A binder for this site on Pseudomonas ribosome modulation factor had to meet two kinds of chemistry at once. Tryptophans, leucines and a phenylalanine offered oily surfaces to cover, while arginines, a lysine and several polar groups lay among them, and these are costly to strip of water without supplying a partner. All structures and binding effects here are model predictions, and experiments might show something different.

The target sequence was: MAVDLPIPAPSGFDCWNRSLQGAFKKGVLAFLDGKPVSDCPYRDKRKDDGRLSWSRSYITAWHSGYQHCQRQQEAASE

The starting binder, a 93-residue minibinder, was: SSSKSKNKEKIKRIIRSLAKAVIERIANGASPRATVRAFLRALRKLAKNLEYDDVKDMVLLIYFAYQESPEQYEKLLDEFVELIAEEVEAELQ

The two are predicted to dock like this:
């Protein structure tokens, strides 16, 4: 089951794993609370050998939620 | 450019082309789960240690971006390509 969002869920959201859904939701809530993008709690963690890690997905999900909600509010204000 | 640099750029072009095709299939109504599984099967020919959940997470985020913003779509495709390319190079060493 998908996490509850205070906005309509994007297409295919129910296919995301719960942790990714949670990161998206935190981005939505941060936007609605008037917080800046610098409040993103997710950090780029490198693997032990210095390679990029898939932790970047959580940063991306958070920003996606923040910007999606921002776009929805802008559309509603017109 | 060197053989390693030229080979890396060829691999990146292949990964990007496959990812775009995957996104377009999902956009045309294909099952995301089935489509990602087929994609992972192809990607594992390049990097055997890729995890299903990692690839699925990024594909679904790229699909979200595809629906929202061409700029964000291109940015996330590039990021995904870099992640896979680094896994490919790590396996060659």

The binder met the target mainly through its third and fourth helices. Helix 3 lay across the target's W16, L20 and F24 and reached H68 and R71. Helix 4 faced the target's W54 and R56 and the loop bearing K47, R51 and L52. Each round made one or two swaps in the running best, which at first was this starting design.

Round 1 swapped L to I at position 83 and I to M at position 84, and the predicted result was a large loss of binding. Both sit in helix 4, against the target's W54. The binder's L83 had also covered target L52 and S53, whereas I83 left S53 and reached R56. M84 still lay on W54. With so much contact retained, the size of the loss had no clear explanation, and neither swap was kept.

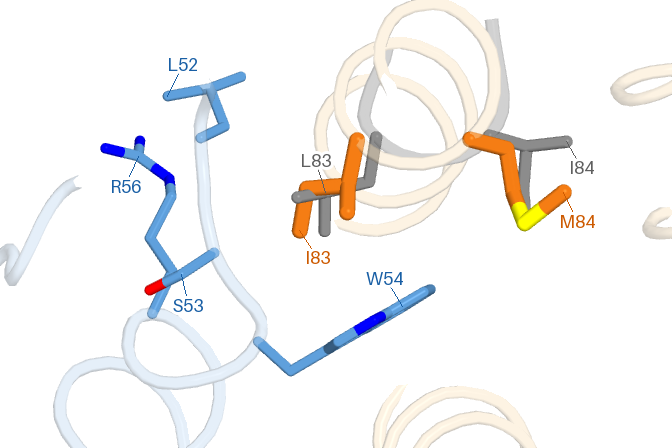
L to I at 83 and I to M at 84 beside target L52, S53, W54 and R56, with old side chains gray, new ones orange and target residues blue. In every panel, a dashed line is a polar contact in that particular model; some don't hold up in repeat predictions, and the text doesn't count them.

Round 2 swapped E to K at position 68 and L to F at position 76. By the model's reckoning, this variant was a far weaker binder than the running best. In helix 3, E68 had formed a hydrogen bond with target H68 and a salt bridge with target R71, while L76 in helix 4 had rested on target T60. The variant could not be placed reliably on the target, so its contacts were unknown. A lysine facing an arginine could plausibly repel, but the bulkier phenylalanine might also have contributed.

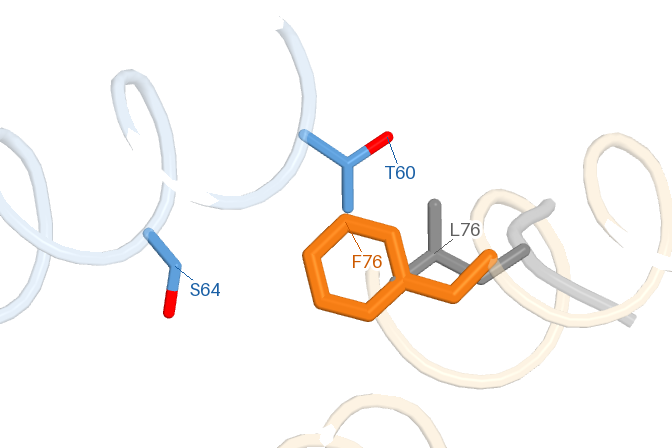
L to F at position 76, with target T60 and S64.

Round 3 assessed E to Q at position 68 alone, and predicted binding was far weaker than that of the running best. Glutamine has nearly the shape of glutamate but no charge, and it only grazed target H68 and R71, losing both the hydrogen bond and the salt bridge. This suggested that the negative charge itself anchored this end of helix 3.

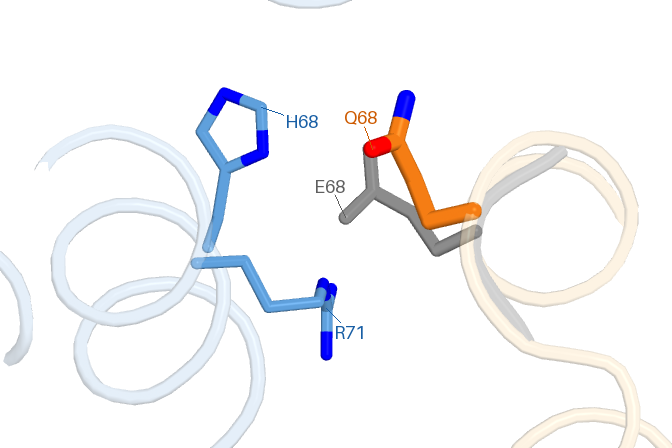
E to Q at position 68, with target H68 and R71.

In round 4, swapping E to S at position 86 brought no appreciable gain or loss of predicted affinity. This helix 4 glutamate had lain against target L52 and hydrogen-bonded to its backbone. The short serine did neither and merely brushed target R51, so those contacts appeared dispensable. The starting design remained the running best.

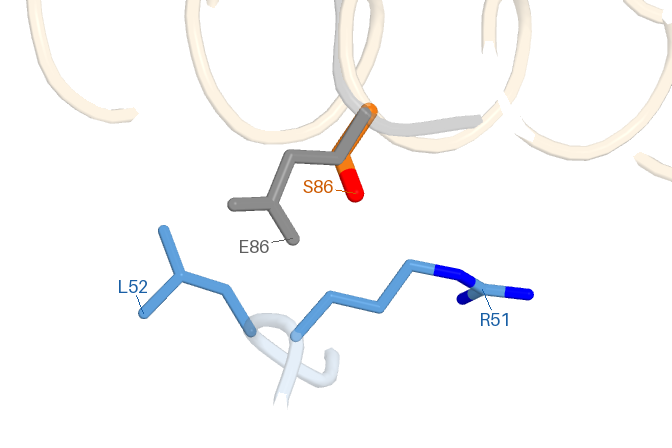
E to S at position 86, with target R51 and L52.

Round 5 combined D to E at position 57 with L to Y at position 60 and was predicted to reduce affinity sharply. Both lie in helix 3. Like the aspartate, E57 bonded to target N17 and touched L20, and it added a hydrogen bond to Y58. The binder's Y60 covered target C15 and W16 as leucine had. However, the binder's K56 lost its hydrogen bond to the backbone of target C15. The larger side chains may have crowded this corner, though neither could be blamed individually.

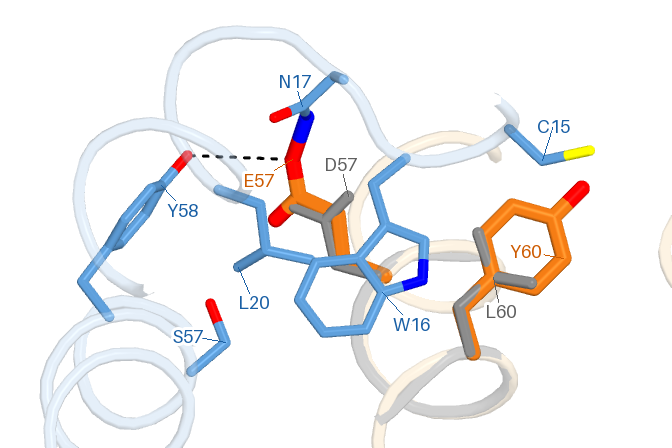
D to E at 57 and L to Y at 60, with target C15, W16, N17, L20, S57 and Y58.

When the binder took on D to N at position 57 in round 6, the result was a predicted improvement in binding. The contacts did not explain it, since asparagine bonded to target N17 and leaned on L20 just as aspartate had. One reasonable inference was that a neutral amide cost less to bury beside a leucine than a carboxylate with no salt bridge to the target. This variant became the running best.

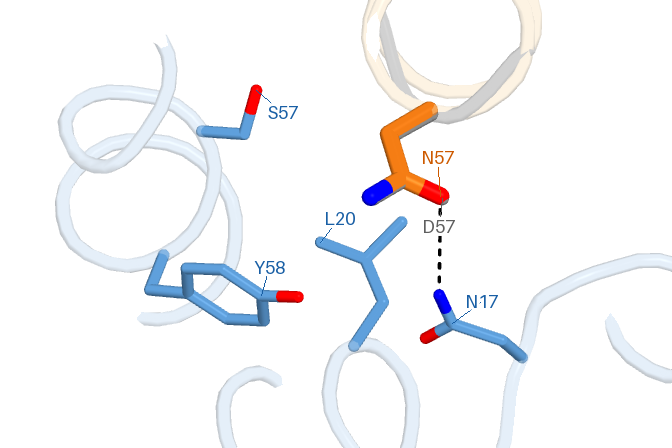
D to N at position 57, with target N17, L20, S57 and Y58.

Round 7 swapped Y to F at position 63 and F to L at position 80, giving what the model reckoned to be about as good a binder as the running best. Position 63 in helix 3 only skimmed target S11, with or without its hydroxyl. In helix 4, leucine took over the phenylalanine's contact with target W54, which the binder's V55 now touched too. Nonpolar cover seemed to be preserved, and neither swap was carried forward.

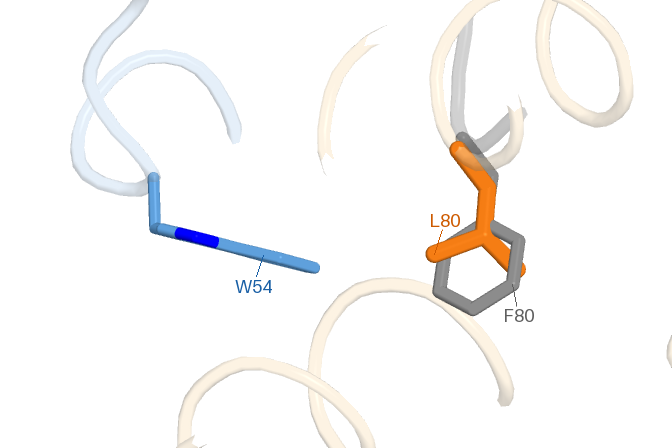
F to L at position 80, with target W54.

Round 8 assessed L to M at position 60 together with E to S at position 86, and modelled binding was stronger than that of the running best. The flexible methionine stayed on target W16 but exchanged C15 for G12, and S86 traded the contacts with target L52 for a hydrogen bond to R51. Elsewhere, the binder's Y63 bonded to target S11 and its E68 settled against target H68, while its E87 lost a salt bridge to R51.

The serine had made little difference in round 4, which hinted at a role for methionine, but that was on another background and methionine was never tried alone. Both swaps joined N57 in the new running best.

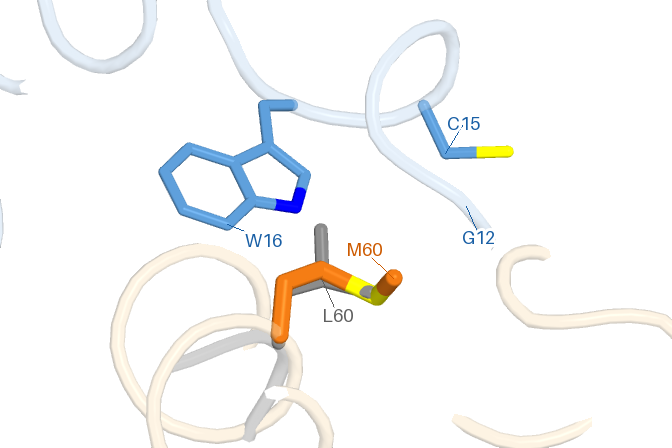
L to M at position 60, with target G12, C15 and W16.

As a result of swapping E to K at position 87 in round 9, predicted affinity fell. This helix 4 glutamate had made a salt bridge with target K47 and a hydrogen bond with W54, whereas lysine simply lay against W54. A positive charge near the target's K47 and R51 was probably unwelcome, and the glutamate stayed.

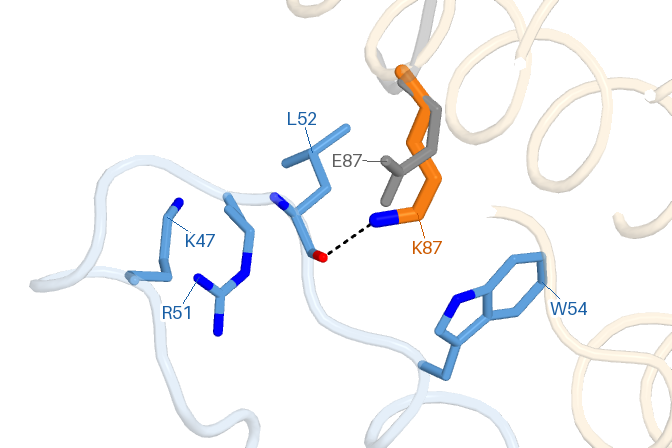
E to K at position 87, with target K47, R51, L52 and W54.

Round 10 tried L to I at position 83 alone, which was predicted to preserve affinity. Isoleucine held on to target L52 and W54 but let go of S53, and the binder's E87 exchanged its bond to W54 for a salt bridge with R51. The swap was not kept, but its tolerance suggested that the loss in round 1 came from M84 or from the pairing, although the background had since changed.

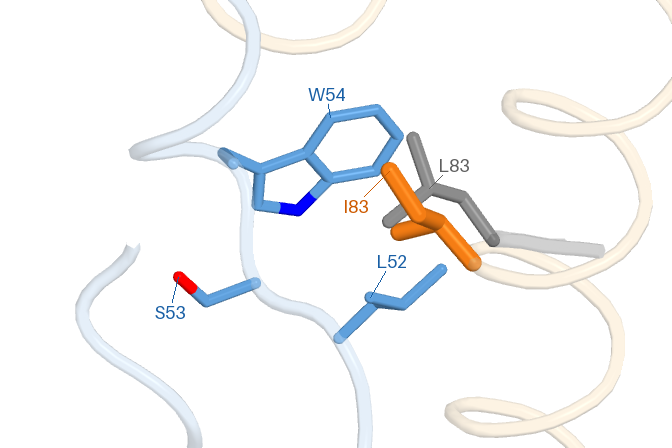
L to I at position 83, with target L52, S53 and W54.

When the binder took on F to L at position 80 alone in round 11, predicted binding hardly changed. Leucine again lay on target W54, and the binder's E87 again shifted from W54 to R51. In agreement with round 7, an aromatic ring seemed unnecessary as long as the side chain reached the tryptophan. F80 remained in the running best.

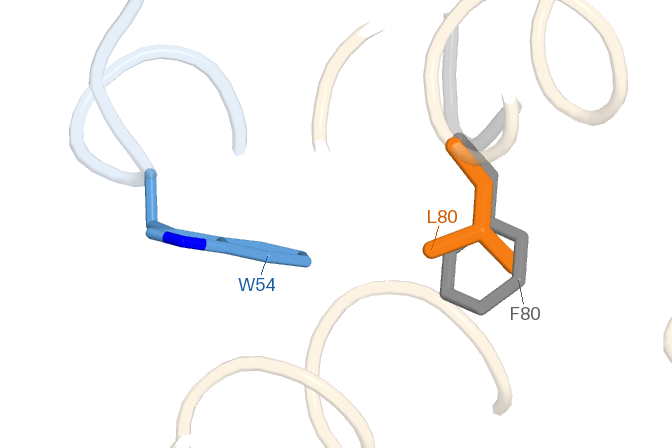
F to L at position 80, with target W54.

Round 12 swapped F to Y at position 64, and by the model's reckoning the variant matched the running best. This helix 3 ring nestled among target P10, W16, F24, S64 and H68. Tyrosine kept all of that and added hydrogen bonds to target H68, R71 and the backbone of S64. Meanwhile, the binder's E68 lost its bond to target H68, and its M60 and Y63 lost some packing. The new bonds may only have offset these losses, and phenylalanine was retained.

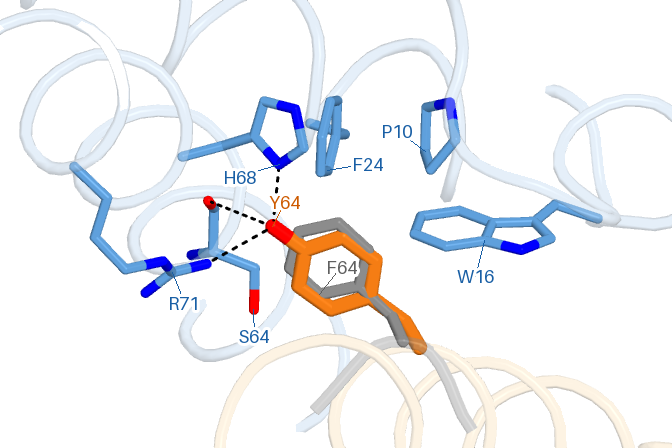
F to Y at position 64, with target P10, W16, F24, S64, H68 and R71.

Round 13 assessed D to P at position 53, and computed binding was on par with that of the running best. Both residues made only glancing contact with target N17. Proline often disrupts a helix, but this position lies near the start of helix 3, where it is more easily accommodated. The swap was not adopted.

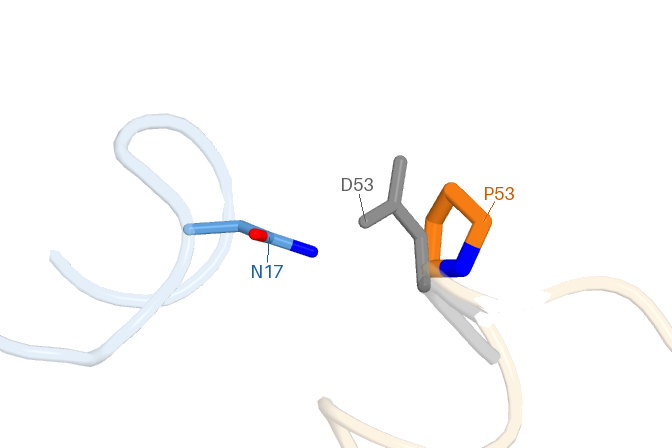
D to P at position 53, with target N17.

With E to W at position 87 in round 14, predicted affinity was neither gained nor lost. Tryptophan gave up the salt bridge to target K47, but spread over R51 and W54 and bonded to the backbone of L52. The binder's S86 also drew closer to that loop, while its E79 lost a salt bridge to target R56. New packing apparently made up for lost charge pairing. E87 stayed, but read alongside round 9, this suggested that avoiding positive charge mattered more here than keeping negative charge.

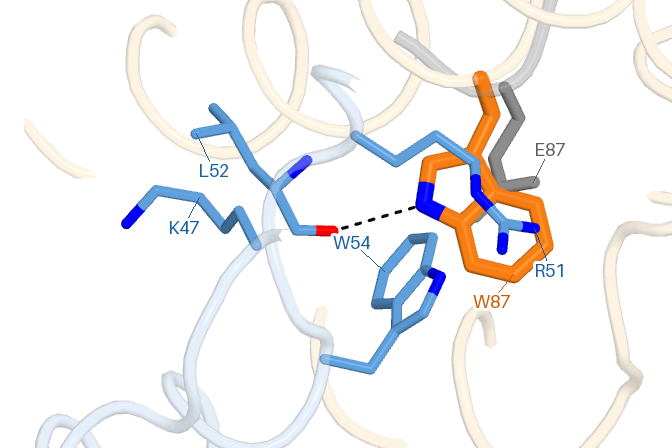
E to W at position 87, with target K47, R51, L52 and W54.

Round 15 swapped E to W at position 79, which was predicted to reduce affinity. The helix 4 salt bridge to target R56 gave way to a ring lying on target R56 and S57. The binder's N57 also moved its hydrogen bond to the backbone of target N17, and its E87 lost the bond to W54. Because the R56 bridge had vanished without net cost in round 14, the tryptophan's bulk may have mattered as well as the missing charge.

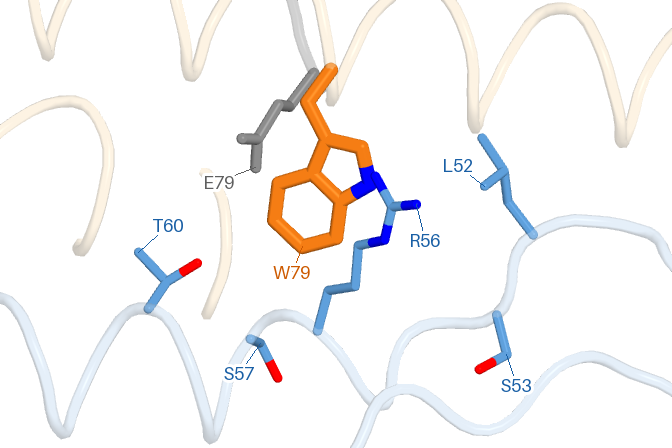
E to W at position 79, with target L52, S53, R56, S57 and T60.

When the binder took on L to Q at position 61 and F to I at position 80 in round 16, the result was a large predicted loss of binding. L61, in the middle of helix 3, had fitted among target W16, L20, S57, T60 and A61. Glutamine bonded to the backbone of target S57 but lost L20 and A61, and I80 made no lasting contact with the target. Either a polar group in an oily pocket or thinner cover on W54 could have been responsible.

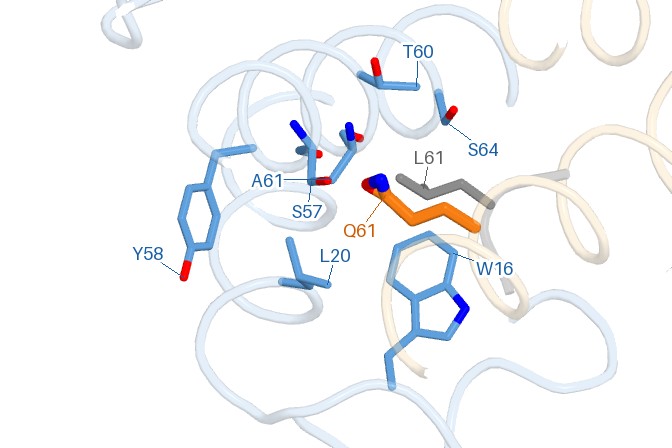
L to Q at position 61, with target W16, L20, S57, Y58, T60, A61 and S64.

Round 17 swapped L to E at position 76 and I to V at position 84, and the model rated the variant about level with the running best. E76 scarcely reached target T60, on which leucine had rested. The smaller V84 still met target W54, as the binder's L50 now did too. The T60 contact therefore seemed minor, and position 84 appeared able to accept a shorter branched side chain. Neither swap was kept.

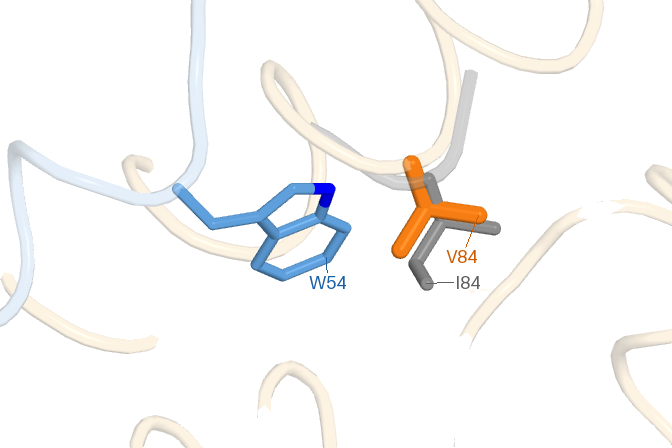
I to V at position 84, with target W54.

Round 18 assessed L to I at position 61, and predicted binding was weaker than that of the running best. Isoleucine touched the same target residues as leucine, but the binder's Y63 lost its hold on target S11 and its E87 shifted from W54 to R51. Branching closer to the backbone may have altered how helix 3 was seated, suggesting that this pocket selected for shape as well as hydrophobicity.

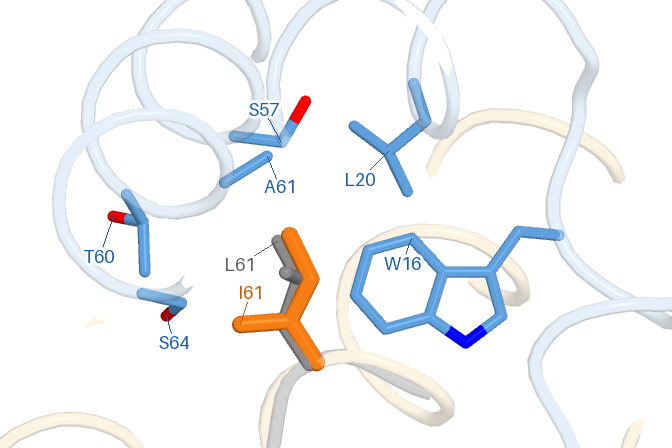
L to I at position 61, with target W16, L20, S57, T60, A61 and S64.

The best design overall came from round 8 and carried D to N at position 57, L to M at position 60 and E to S at position 86. It was predicted to bind better than the start, with a confidently modelled interface.

Its sequence was: SSSKSKNKEKIKRIIRSLAKAVIERIANGASPRATVRAFLRALRKLAKNLEYDDVKNMVMLIYFAYQESPEQYEKLLDEFVELIASEVEAELQ

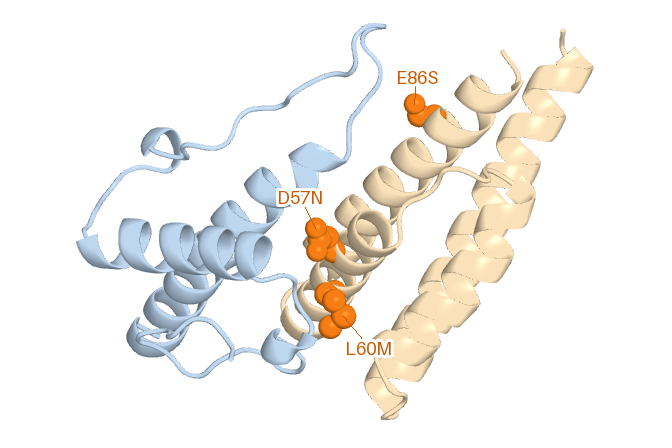
The final complex, with the target pale blue, the binder pale orange and the side chains that differ from the start as orange spheres.

For this target, the predictions favored a nonpolar center on helix 3, with leucine at binder position 61 against target W16 and L20, and phenylalanine or tyrosine at 64 against P10, W16 and F24. Around it, they favored a charged glutamate at 68 facing target H68 and R71, and a neutral asparagine at 57 beside N17. Methionine at 60 and serine at 86 were favored as a pair. On helix 4, they favored nonpolar cover for target W54 from positions 80, 83 and 84, with some freedom of shape, along with glutamate at 79 and either glutamate or tryptophan at 87.

The predictions argued against removing the charge at binder position 68, or placing lysine at 87, tryptophan at 79 or isoleucine at 61. They also disfavored the pairs E57 with Y60, Q61 with I80, K68 with F76, and I83 with M84. Throughout, they tended to favor side chains whose shape and charge suited the neighboring target residues over those that merely added contacts.